Biochemist: The residue that catches my eye is an aspartate in one of the target's loops, surrounded by antibody side chains. The target is a DUF1059 domain-containing protein: MARQYIDCREFPSDSKCSIAISADSQEELLEAAVQHAVAVHGAKDTPEFREEVRRSMHAGTPPLKVA

The binder is an antibody Fv, numbered sequentially along each chain, and it starts as: VH: EVKLDETGGGLVQPGRPMKLSCVASGFSENILQENWVRQSPEKGLEWVAQIEETPDSDETYYSDSVKGRFTISRDDSKSSVYLQMNNLRVEDMGIYYCTGFTITSLYWGQGTSVTVSS VL: DVVMTQTPLSLPVSLGDQASISCRSSQSVLLSGGVNYLRWYLQKPGQSPKVLIYKASNRYSGVPDRFSGSGSGTDFTLKISRVEAEDLGVYFCSQTYNGDSTFGGGTKLEIK

Computed backbone of the complex, before any changes:
Amino acid sequence: MARQYIDCREFPSDSKCSIAISADSQEELLEAAVQHAVAVHGAKDTPEFREEVRRSMHAGTPPLKVA
Amino acid sequence: EVKLDETGGGLVQPGRPMKLSCVASGFSENILQENWVRQSPEKGLEWVAQIEETPDSDETYYSDSVKGRFTISRDDSKSSVYLQMNNLRVEDMGIYYCTGFTITSLYWGQGTSVTVSS
Amino acid sequence: DVVMTQTPLSLPVSLGDQASISCRSSQSVLLSGGVNYLRWYLQKPGQSPKVLIYKASNRYSGVPDRFSGSGSGTDFTLKISRVEAEDLGVYFCSQTYNGDSTFGGGTKLEIK
């Protein structure tokens, strides 16, 4: 079970969010990322949105600087 | 299909009003920010107005060239954003695009043409 | 008030050539943490601009890998490794650092 992360910095949104979330479990990561997006970015928690979040997960840890 | 569609353009005399509409369809995410951007041969692409959803309220912003004459608004029940343009000038003429973004995606409409002429 | 300057204004090419377009901003569009709020668009005749690159170097969904963006702060470059007929049109850069986005004047990519 590999550690994964999701990083707001790589999304097309210009919201200037710099938060990255890491977890060892996809379920933990998904739930944390969705709650963040709903609370901070006004996202709707739908099955379609959750699938987009899953597709945005990366193995490892977020980089200190984006490329 | 996810898209933004502009309507309401046409021919208008200087000093008269016009209202543009932008209808969002197919979105599974909130559109976090919507803008009107216009394009003319003289000025190129020029940002006009913005409406931004925040956790507390919507905020609106205008370029100096339109401030006091244009009003951006939204109607969530119709999935629409509007640009009310009052006291139109010849320099306001151009193609008006509705643009916006969600967390994951960027959108531009097809544009609606505004001609300001006697 | 952030002025975006593109060069060249016109770029004639043969199909298969490499093309390179420069964009310079009058103020830095780099946020702490390394994110540059710079987009590249392509506008074909009769169409709205289409996003190619966001945050200086990220290809938007569906954009071929022959497009690449680079640069930081005030100096940015769009490269097309092998120009195809569908790449012809006018390219724009834009800063999205402030809410009042500003755009470059455009670079026309055309067959010589």
């Amino acid at each position: 079970m590999a550690r994964q992360y999701i990083d707001c910095r790589e999304f097309p949104s210009d919201s200037k969010c710099s938060i990255a979330i890491s977890a060892d479990s996809q379920e933990e990561l998904l739930e944390a990322a969705v709650q963040h997006a709903v609370a901070v970015h006004g996202a709707k928690d739908t099955p379609e949105f959750r699938e987009e979040v899953r597709r945005s997960m990366h193995a490892g840890t977020p980089p200190l600087k984006v490329a | 299909e996810v898209k933004l569609d502009e309507t309401g353009g046409g021919l208008v005399q200087p000093g008269r009003p016009m209202k543009l509409s932008c209808v969002a369809s197919g979105f599974s995410e909130n559109i976090l920010q919507e803008n009107w951007v216009r394009q003319s041969p003289e000025k190129g692409l020029e940002w006009v107005a913005q409406i931004e959803e925040t956790p507390d309220s919507d905020e609106t912003y205008y370029s100096d060239s339109v401030k006091g004459r244009f009003t951006i608004s939204r109607d969530d029940s119709k999935s629409s954003v509007y640009l009310q343009m009052n006291n139109l000038r010849v320099e306001d003429m151009g193609i008006y695009y509705c643009t916006g973004f969600t967390i994951t995606s960027l959108y531009w409409g097809q544009g609606t043409s505004v001609t300001v002429s006697s | 008030d952030v002025v975006m300057t593109q060069t060249p204004l016109s770029l004639p090419v043969s199909l298969g050539d490499q093309a390179s377009i420069s964009c310079r901003s009058s103020q830095s569009v780099l946020l702490s943490g390394g994110v540059n709020y710079l987009r590249w668009y392509l506008q074909k005749p009769g169409q709205s601009p289409k996003v190619l690159i966001y945050k200086a170097s990220n290809r938007y969904s569906g954009v071929p890998d022959r497009f690449s963006g680079s640069g930081s702060g005030t100096d940015f470059t769009l490269k097309i490794s092998r120009v195809e007929a569908e790449d012809l049109g006018v390219y724009f850069c834009s800063q999205t650092y402030n809410g009042d986005s500003t755009f470059g004047g455009g670079t026309k990519l055309e067959i010589k």

Structural biologist: That is target Asp14, which forms a salt bridge with VL Arg39 and a hydrogen bond with VL Thr96. Its loop runs from Phe11 to Lys16, and helical His41 and Phe49 also meet the antibody. All structures and outcomes here are predictions, with no measured affinities behind them.

Biochemist: Would a variant with glutamate in place of VH Gln33 outcompete the starting design?

Structural biologist: Plausibly not; they look evenly matched. Neither side chain keeps a steady contact with the target, so the added charge seems to have nothing to act on. The starting sequence remains the working design.

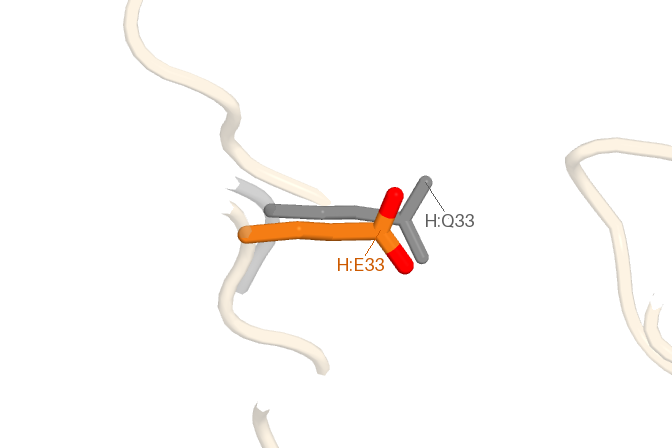
Glutamate in place of VH Gln33, with the old side chain gray and the new one orange; target residues, blue in these close-ups, are too distant to appear. In every panel, a dashed line is a polar contact in that particular model; the discussion ignores those that don't recur across predictions.

Biochemist: Is the variant with glutamine in place of VL Tyr37 a stronger or weaker binder?

Structural biologist: Neither; it is predicted to be about on par, and is not kept. Tyrosine lies against target Asp14 and Lys16, whereas glutamine only grazes them. A new backbone hydrogen bond between VL Gly33 and target Val66 may offset that loss.

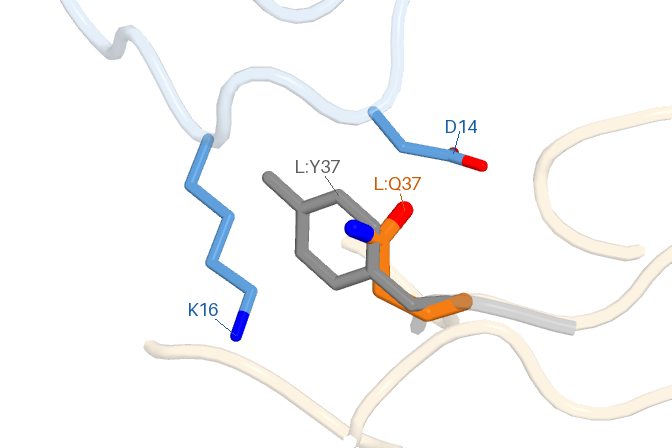
Glutamine in place of VL Tyr37, with target Asp14 and Lys16.

Biochemist: Is it deleterious to combine valine in place of VH Ser105, alanine in place of VL Arg39 and glycine in place of VL Ser57?

Structural biologist: Yes, deleterious in the prediction, and no reliable pose emerges. In the working design, Ser105 brushes target Pro12, Ser57 hydrogen-bonds to the backbone of target Ala67, and Arg39 pairs with Asp14. Losing the salt bridge is a natural suspect, but the mutations cannot be separated.

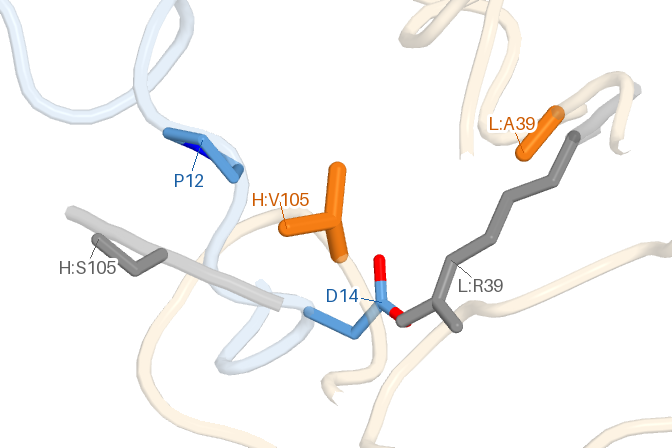
Valine in place of VH Ser105 and alanine in place of VL Arg39, overlaid on the earlier pose with target Pro12 and Asp14.

Biochemist: Does glutamine in place of VL Tyr54 weaken or strengthen the association?

Structural biologist: It is predicted to weaken it greatly, leaving the placement uncertain. This framework tyrosine rests against target Phe11 and Pro12 and hydrogen-bonds to the backbone of Glu10. Glutamine can form hydrogen bonds too, but probably lacks the reach and flat face to do both jobs.

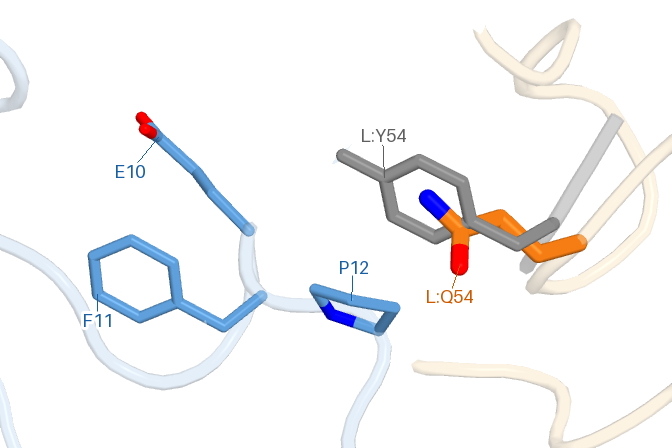
Glutamine in place of VL Tyr54, with target Glu10, Phe11 and Pro12.

Biochemist: Could glutamate in place of VH Phe101, glycine in place of VH Ile103 and tryptophan in place of VH Ser105 give a tighter hold?

Structural biologist: No, a far looser predicted hold, with no dependable pose. In this CDR-H3 loop, Phe101 covers target Ser13 and Asp14, while Ile103 nestles among Phe11, His41 and Phe49. Glycine would vacate that aromatic pocket, glutamate could repel Asp14, and tryptophan might crowd Pro12. Any of these could contribute.

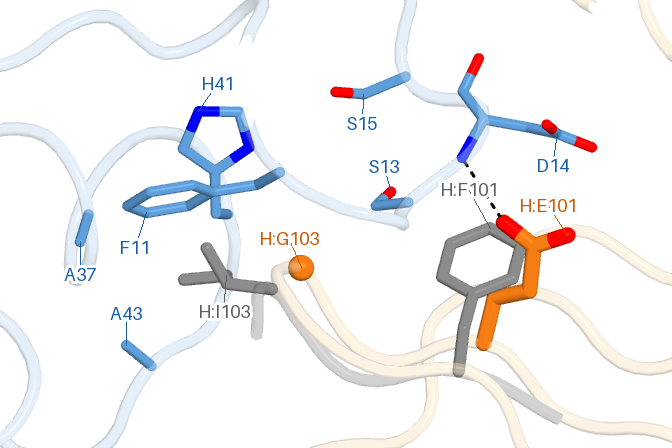
Glycine in place of VH Ile103 and glutamate in place of VH Phe101, with target residues including Phe11, Ser13, Asp14 and His41.

Biochemist: Would phenylalanine in place of VL Tyr37 let the variant outcompete the working design?

Structural biologist: Plausibly not; the predictions are level, so tyrosine stays. The ring still meets target Asp14 and Lys16 and also touches Ser15. The hydroxyl appears dispensable here.

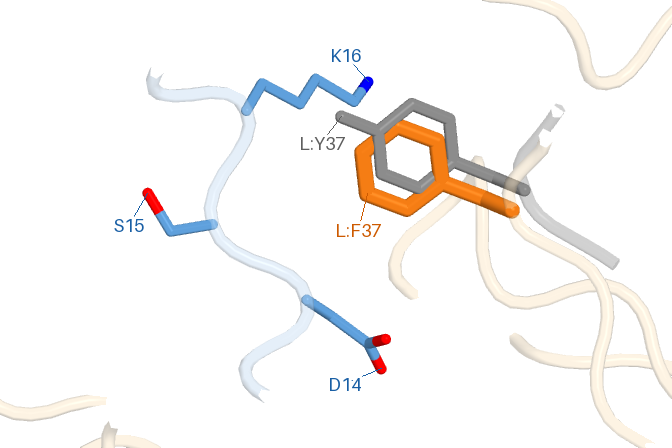
Phenylalanine in place of VL Tyr37, with target Asp14, Ser15 and Lys16.

Biochemist: With arginine in place of VL Lys55, is binding stronger or weaker?

Structural biologist: Weaker, by prediction, and the pose becomes unclear. Lysine hydrogen-bonds to the backbone of target Arg9, Phe11 and Ser13. Its compact ammonium group suits a cluster of carbonyl oxygens, which arginine's broad, flat tip probably fits poorly despite the same charge.

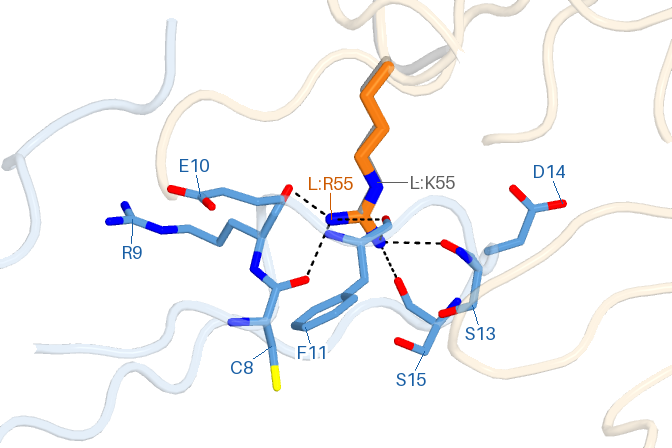
Arginine in place of VL Lys55, with the target stretch from Cys8 to Ser15.

Biochemist: Is leucine in place of VH Ile103 deleterious to binding?

Structural biologist: No; it is predicted to be advantageous, and this variant becomes the working design. Leucine keeps the contacts with target Phe11, His41 and Phe49 and the backbone hydrogen bond with Ser13. Branching farther from the backbone may suit the pocket better. Elsewhere, VH Thr104 reaches target Glu52 and VL Gly33 bonds with the Val66 backbone, while VH Asn30 loses a hydrogen bond to target Gly42.

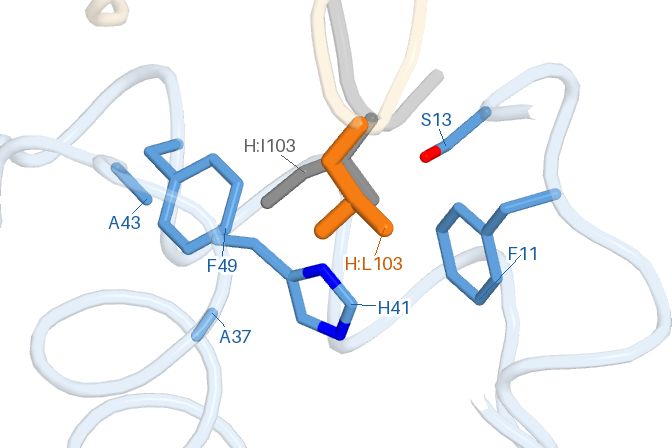
Leucine in place of VH Ile103, with target residues including Phe11, Ser13, His41 and Phe49.

Biochemist: Does isoleucine in place of VL Thr96 strengthen or weaken the association?

Structural biologist: It weakens the modelled association. Isoleucine still touches target Asp14 but cannot supply threonine's hydrogen bond. That likely leaves the carboxylate against a greasy group where it had a polar partner.

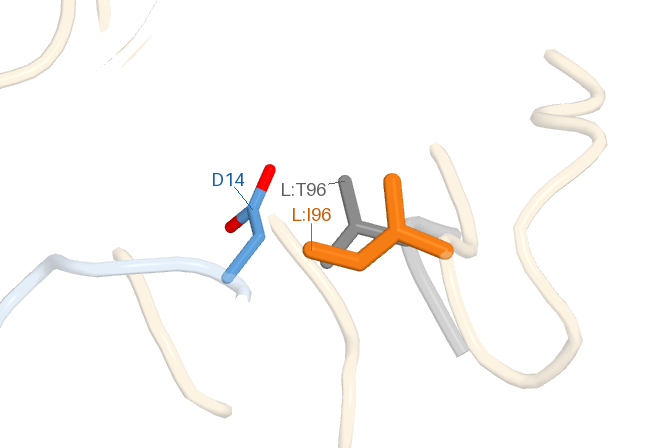
Isoleucine in place of VL Thr96, with target Asp14.

Biochemist: Could tryptophan in place of VL Tyr37 tighten the hold?

Structural biologist: No, the computed hold is looser. Tryptophan still meets target Asp14 and Lys16, but VL Leu31 loses its contact with Lys16. Since glutamine and phenylalanine are tolerated, the larger ring may be crowding its neighbours.

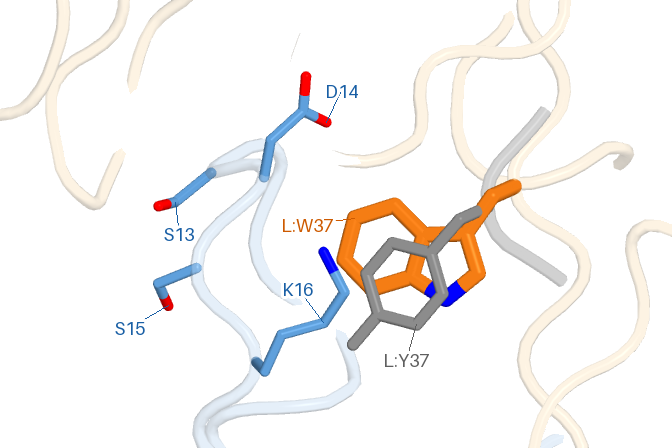
Tryptophan in place of VL Tyr37, with target Ser13 through Lys16.

Biochemist: Would aspartate in place of VL Val35, with tyrosine in place of VL Thr96, outcompete the working design?

Structural biologist: No, plausibly it would lose by a wide margin, and its docking is unresolved. Valine offers a nonpolar surface to target Arg9 and Val66, which aspartate would make charged. Tyrosine may be too long to serve Asp14 as threonine does. Their shares of the loss are unknown.

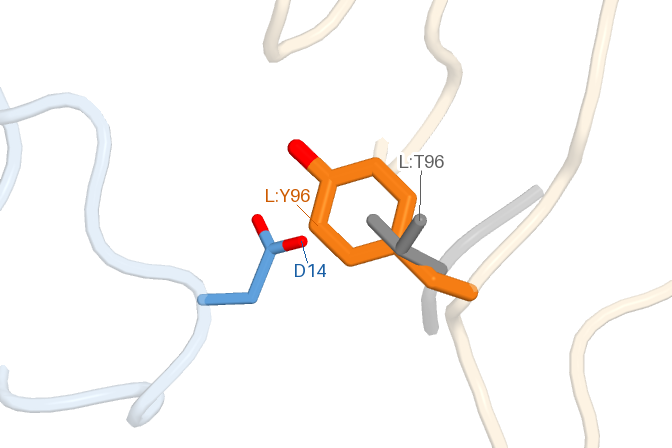
Tyrosine in place of VL Thr96, overlaid on the earlier pose with target Asp14.

Biochemist: Is a variant with threonine in place of VH Ser28 and serine in place of VL Lys55 stronger or weaker?

Structural biologist: Much weaker in the prediction, without a trustworthy pose. Ser28 only skims target Lys44, so suspicion falls on position 55, where serine is uncharged and probably too short to reach the target's backbone. That fits the arginine result, though this pair does not isolate it.

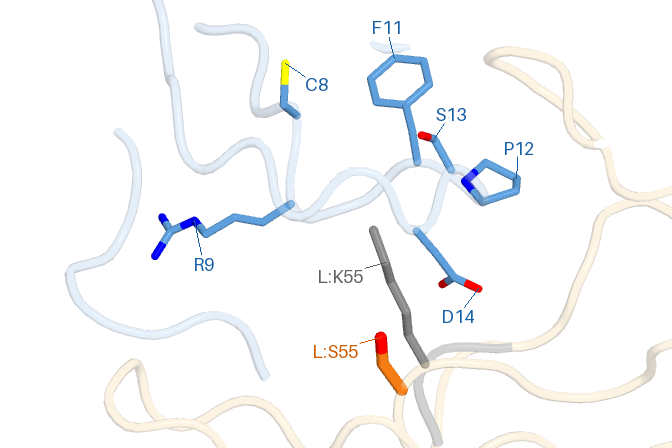
Serine in place of VL Lys55, overlaid on the earlier pose with target residues including Arg9, Phe11 and Ser13.

Biochemist: Is lysine in place of VH Thr54, together with histidine in place of VL Leu31, deleterious?

Structural biologist: No; the pair is predicted to help, and both mutations enter the working design. Histidine lies against target Lys16 as leucine does, and position 54 has no lasting target contact with either side chain. The contacts do not explain the gain or show which mutation provides it.

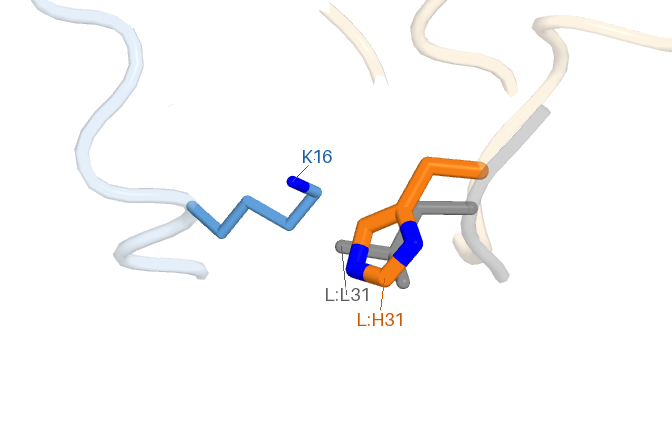
Histidine in place of VL Leu31, with target Lys16.

Biochemist: Do isoleucine in place of VH Thr104 and asparagine in place of VL Tyr37 weaken or strengthen the association?

Structural biologist: They are predicted to weaken it severely. Isoleucine keeps threonine's contacts with target Phe11 and Glu52, but asparagine loses Lys16 and only grazes Asp14 and Ser15. The pose shifts: VH Asn30 moves from target Gly42 to Lys44, VH Phe27 meets target Glu48, and VH Leu103 loses its backbone bond with Ser13. The new contacts apparently fail to compensate, and either mutation could be responsible.

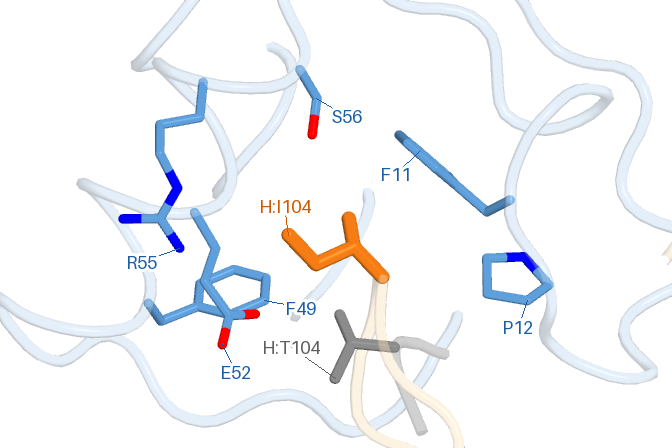
Isoleucine in place of VH Thr104, with target residues including Phe11, Phe49 and Glu52.

Biochemist: Could lysine in place of VL Thr96 give a tighter hold?

Structural biologist: No, a looser one is predicted. Despite its opposite charge, lysine hardly reaches a useful contact with target Asp14, and the hydrogen bond disappears. VL His31 also lets go of target Lys16, and VL Gly33 of Val66. Taken with isoleucine, this suggests the position needs a short, well-placed hydrogen-bond donor.

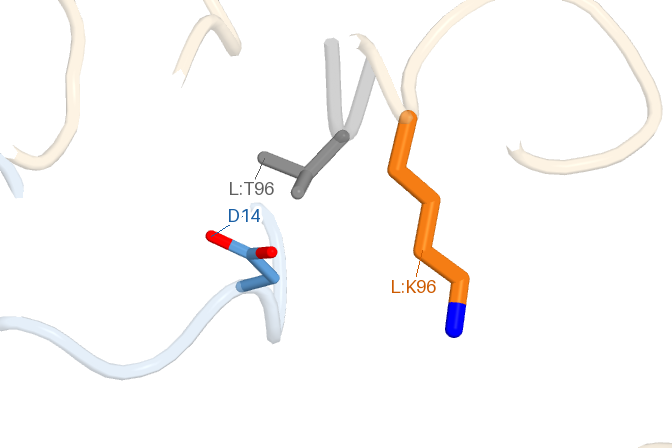
Lysine in place of VL Thr96, with target Asp14.

Biochemist: Would proline in place of VH Ser105, plus lysine in place of VL Asn58, outcompete the working design?

Structural biologist: No, plausibly it would lose badly, and no pose is convincing. Ser105 has only a glancing contact with target Pro12 and Asn58 has no steady one, so lost contacts explain little. Proline might distort CDR-H3, but the lysine cannot be ruled out.

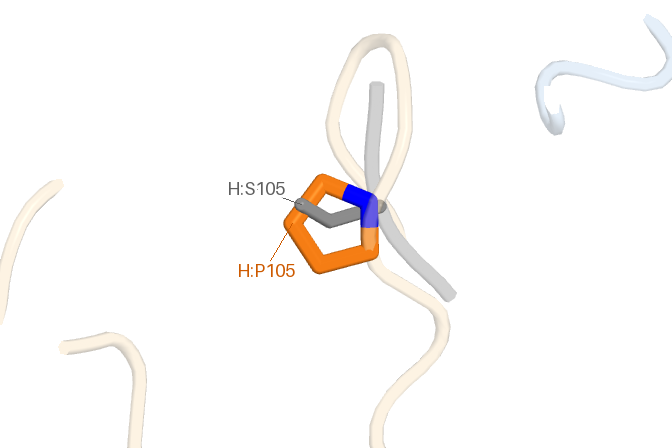
Proline in place of VH Ser105, overlaid on the earlier pose, with no target residue near enough to draw.

Biochemist: Is binding stronger or weaker with threonine in place of VH Phe101, isoleucine in place of VH Leu106 and leucine in place of VL Val29?

Structural biologist: Stronger, as modelled, and the working design takes all three. Threonine only brushes target Pro12, Ser13 and Asp14, where phenylalanine presses against the latter two. Isoleucine preserves the Pro12 contact, and position 29 stays off the target. A smaller polar residue may suit this polar loop, but the contacts show no clear gain, and no single mutation can take the credit.

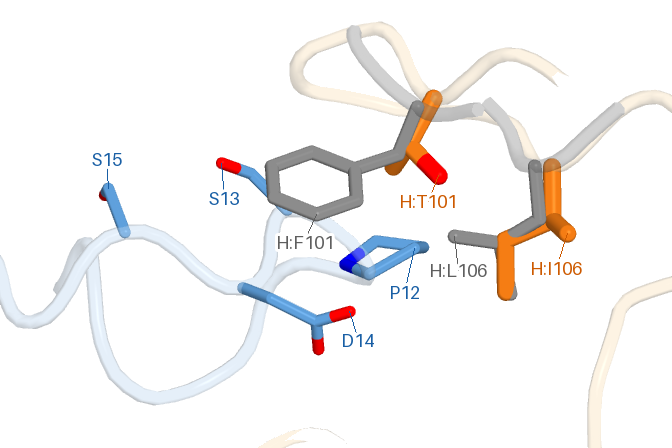
Threonine in place of VH Phe101 and isoleucine in place of VH Leu106, with target Pro12 through Ser15.

Biochemist: Is it deleterious to put glutamate in place of VH Gln33, arginine in place of VH Glu53 and asparagine in place of VL Gly33?

Structural biologist: No, it is predicted to be neutral, and the working design stands. The pose shifts, and the previously idle VH positions approach the target: glutamate hydrogen-bonds to the Asp14 backbone but brings like charges close, while arginine skims His41 and Gly42. Asparagine bonds to the target's Lys16 backbone, replacing glycine's link to Val66. VH Asn30 leaves target Gly42 for Phe49, and VH Phe27 and Glu29 meet target Glu48 and Lys44, respectively. Gains and losses seem to cancel.

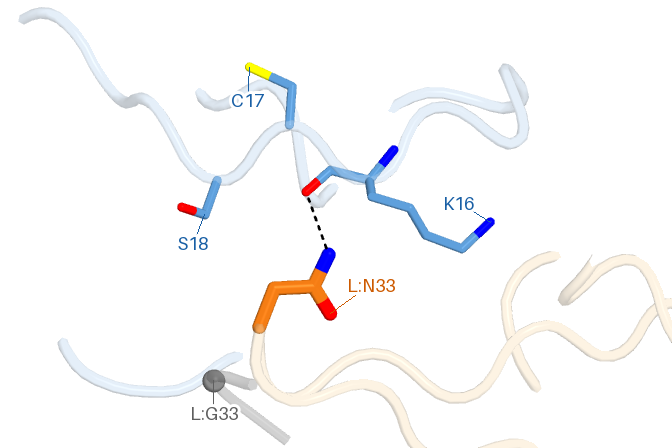
Asparagine in place of VL Gly33, with the earlier binder overlaid on the new pose beside target Lys16, Cys17 and Ser18.

Biochemist: Which design comes out best overall?

Structural biologist: The one carrying VH Lys54, Thr101, Leu103 and Ile106 with VL Leu29 and His31. It is predicted to bind far better than the start, with moderate confidence in its interface. Its sequence is: VH: EVKLDETGGGLVQPGRPMKLSCVASGFSENILQENWVRQSPEKGLEWVAQIEEKPDSDETYYSDSVKGRFTISRDDSKSSVYLQMNNLRVEDMGIYYCTGTTLTSIYWGQGTSVTVSS VL: DVVMTQTPLSLPVSLGDQASISCRSSQSLLHSGGVNYLRWYLQKPGQSPKVLIYKASNRYSGVPDRFSGSGSGTDFTLKISRVEAEDLGVYFCSQTYNGDSTFGGGTKLEIK

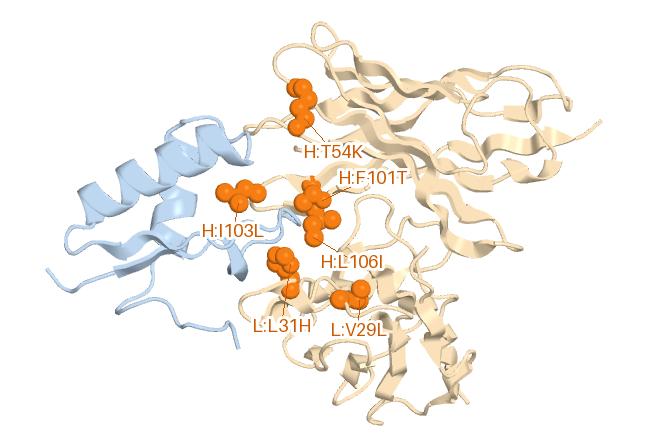
The whole final complex, with the target pale blue, the binder pale orange and side chains that differ from the start as orange spheres.

Biochemist: So what does this target want from a binder?

Structural biologist: The predictions favor a close fit around its loop from Phe11 to Lys16. That means lysine at VL 55 for the backbone carbonyls, tyrosine at VL 54 against Phe11 and Pro12, and threonine at VL 96 for Asp14, probably alongside the VL Arg39 salt bridge. At VH 103 they favor an aliphatic side chain, leucine over isoleucine, in the pocket of Phe11, His41 and Phe49. VL 37 accepts tyrosine, phenylalanine or glutamine, and VH 101 need not be aromatic.

They disfavor tryptophan at VL 37, arginine at VL 55, glutamine at VL 54, and greasy or long side chains at VL 96. Glycine at VH 103 and replacements of VH Ser105 also look risky, though only as parts of combinations. Around this loop, the shape and reach of a side chain appear to matter as much as its charge.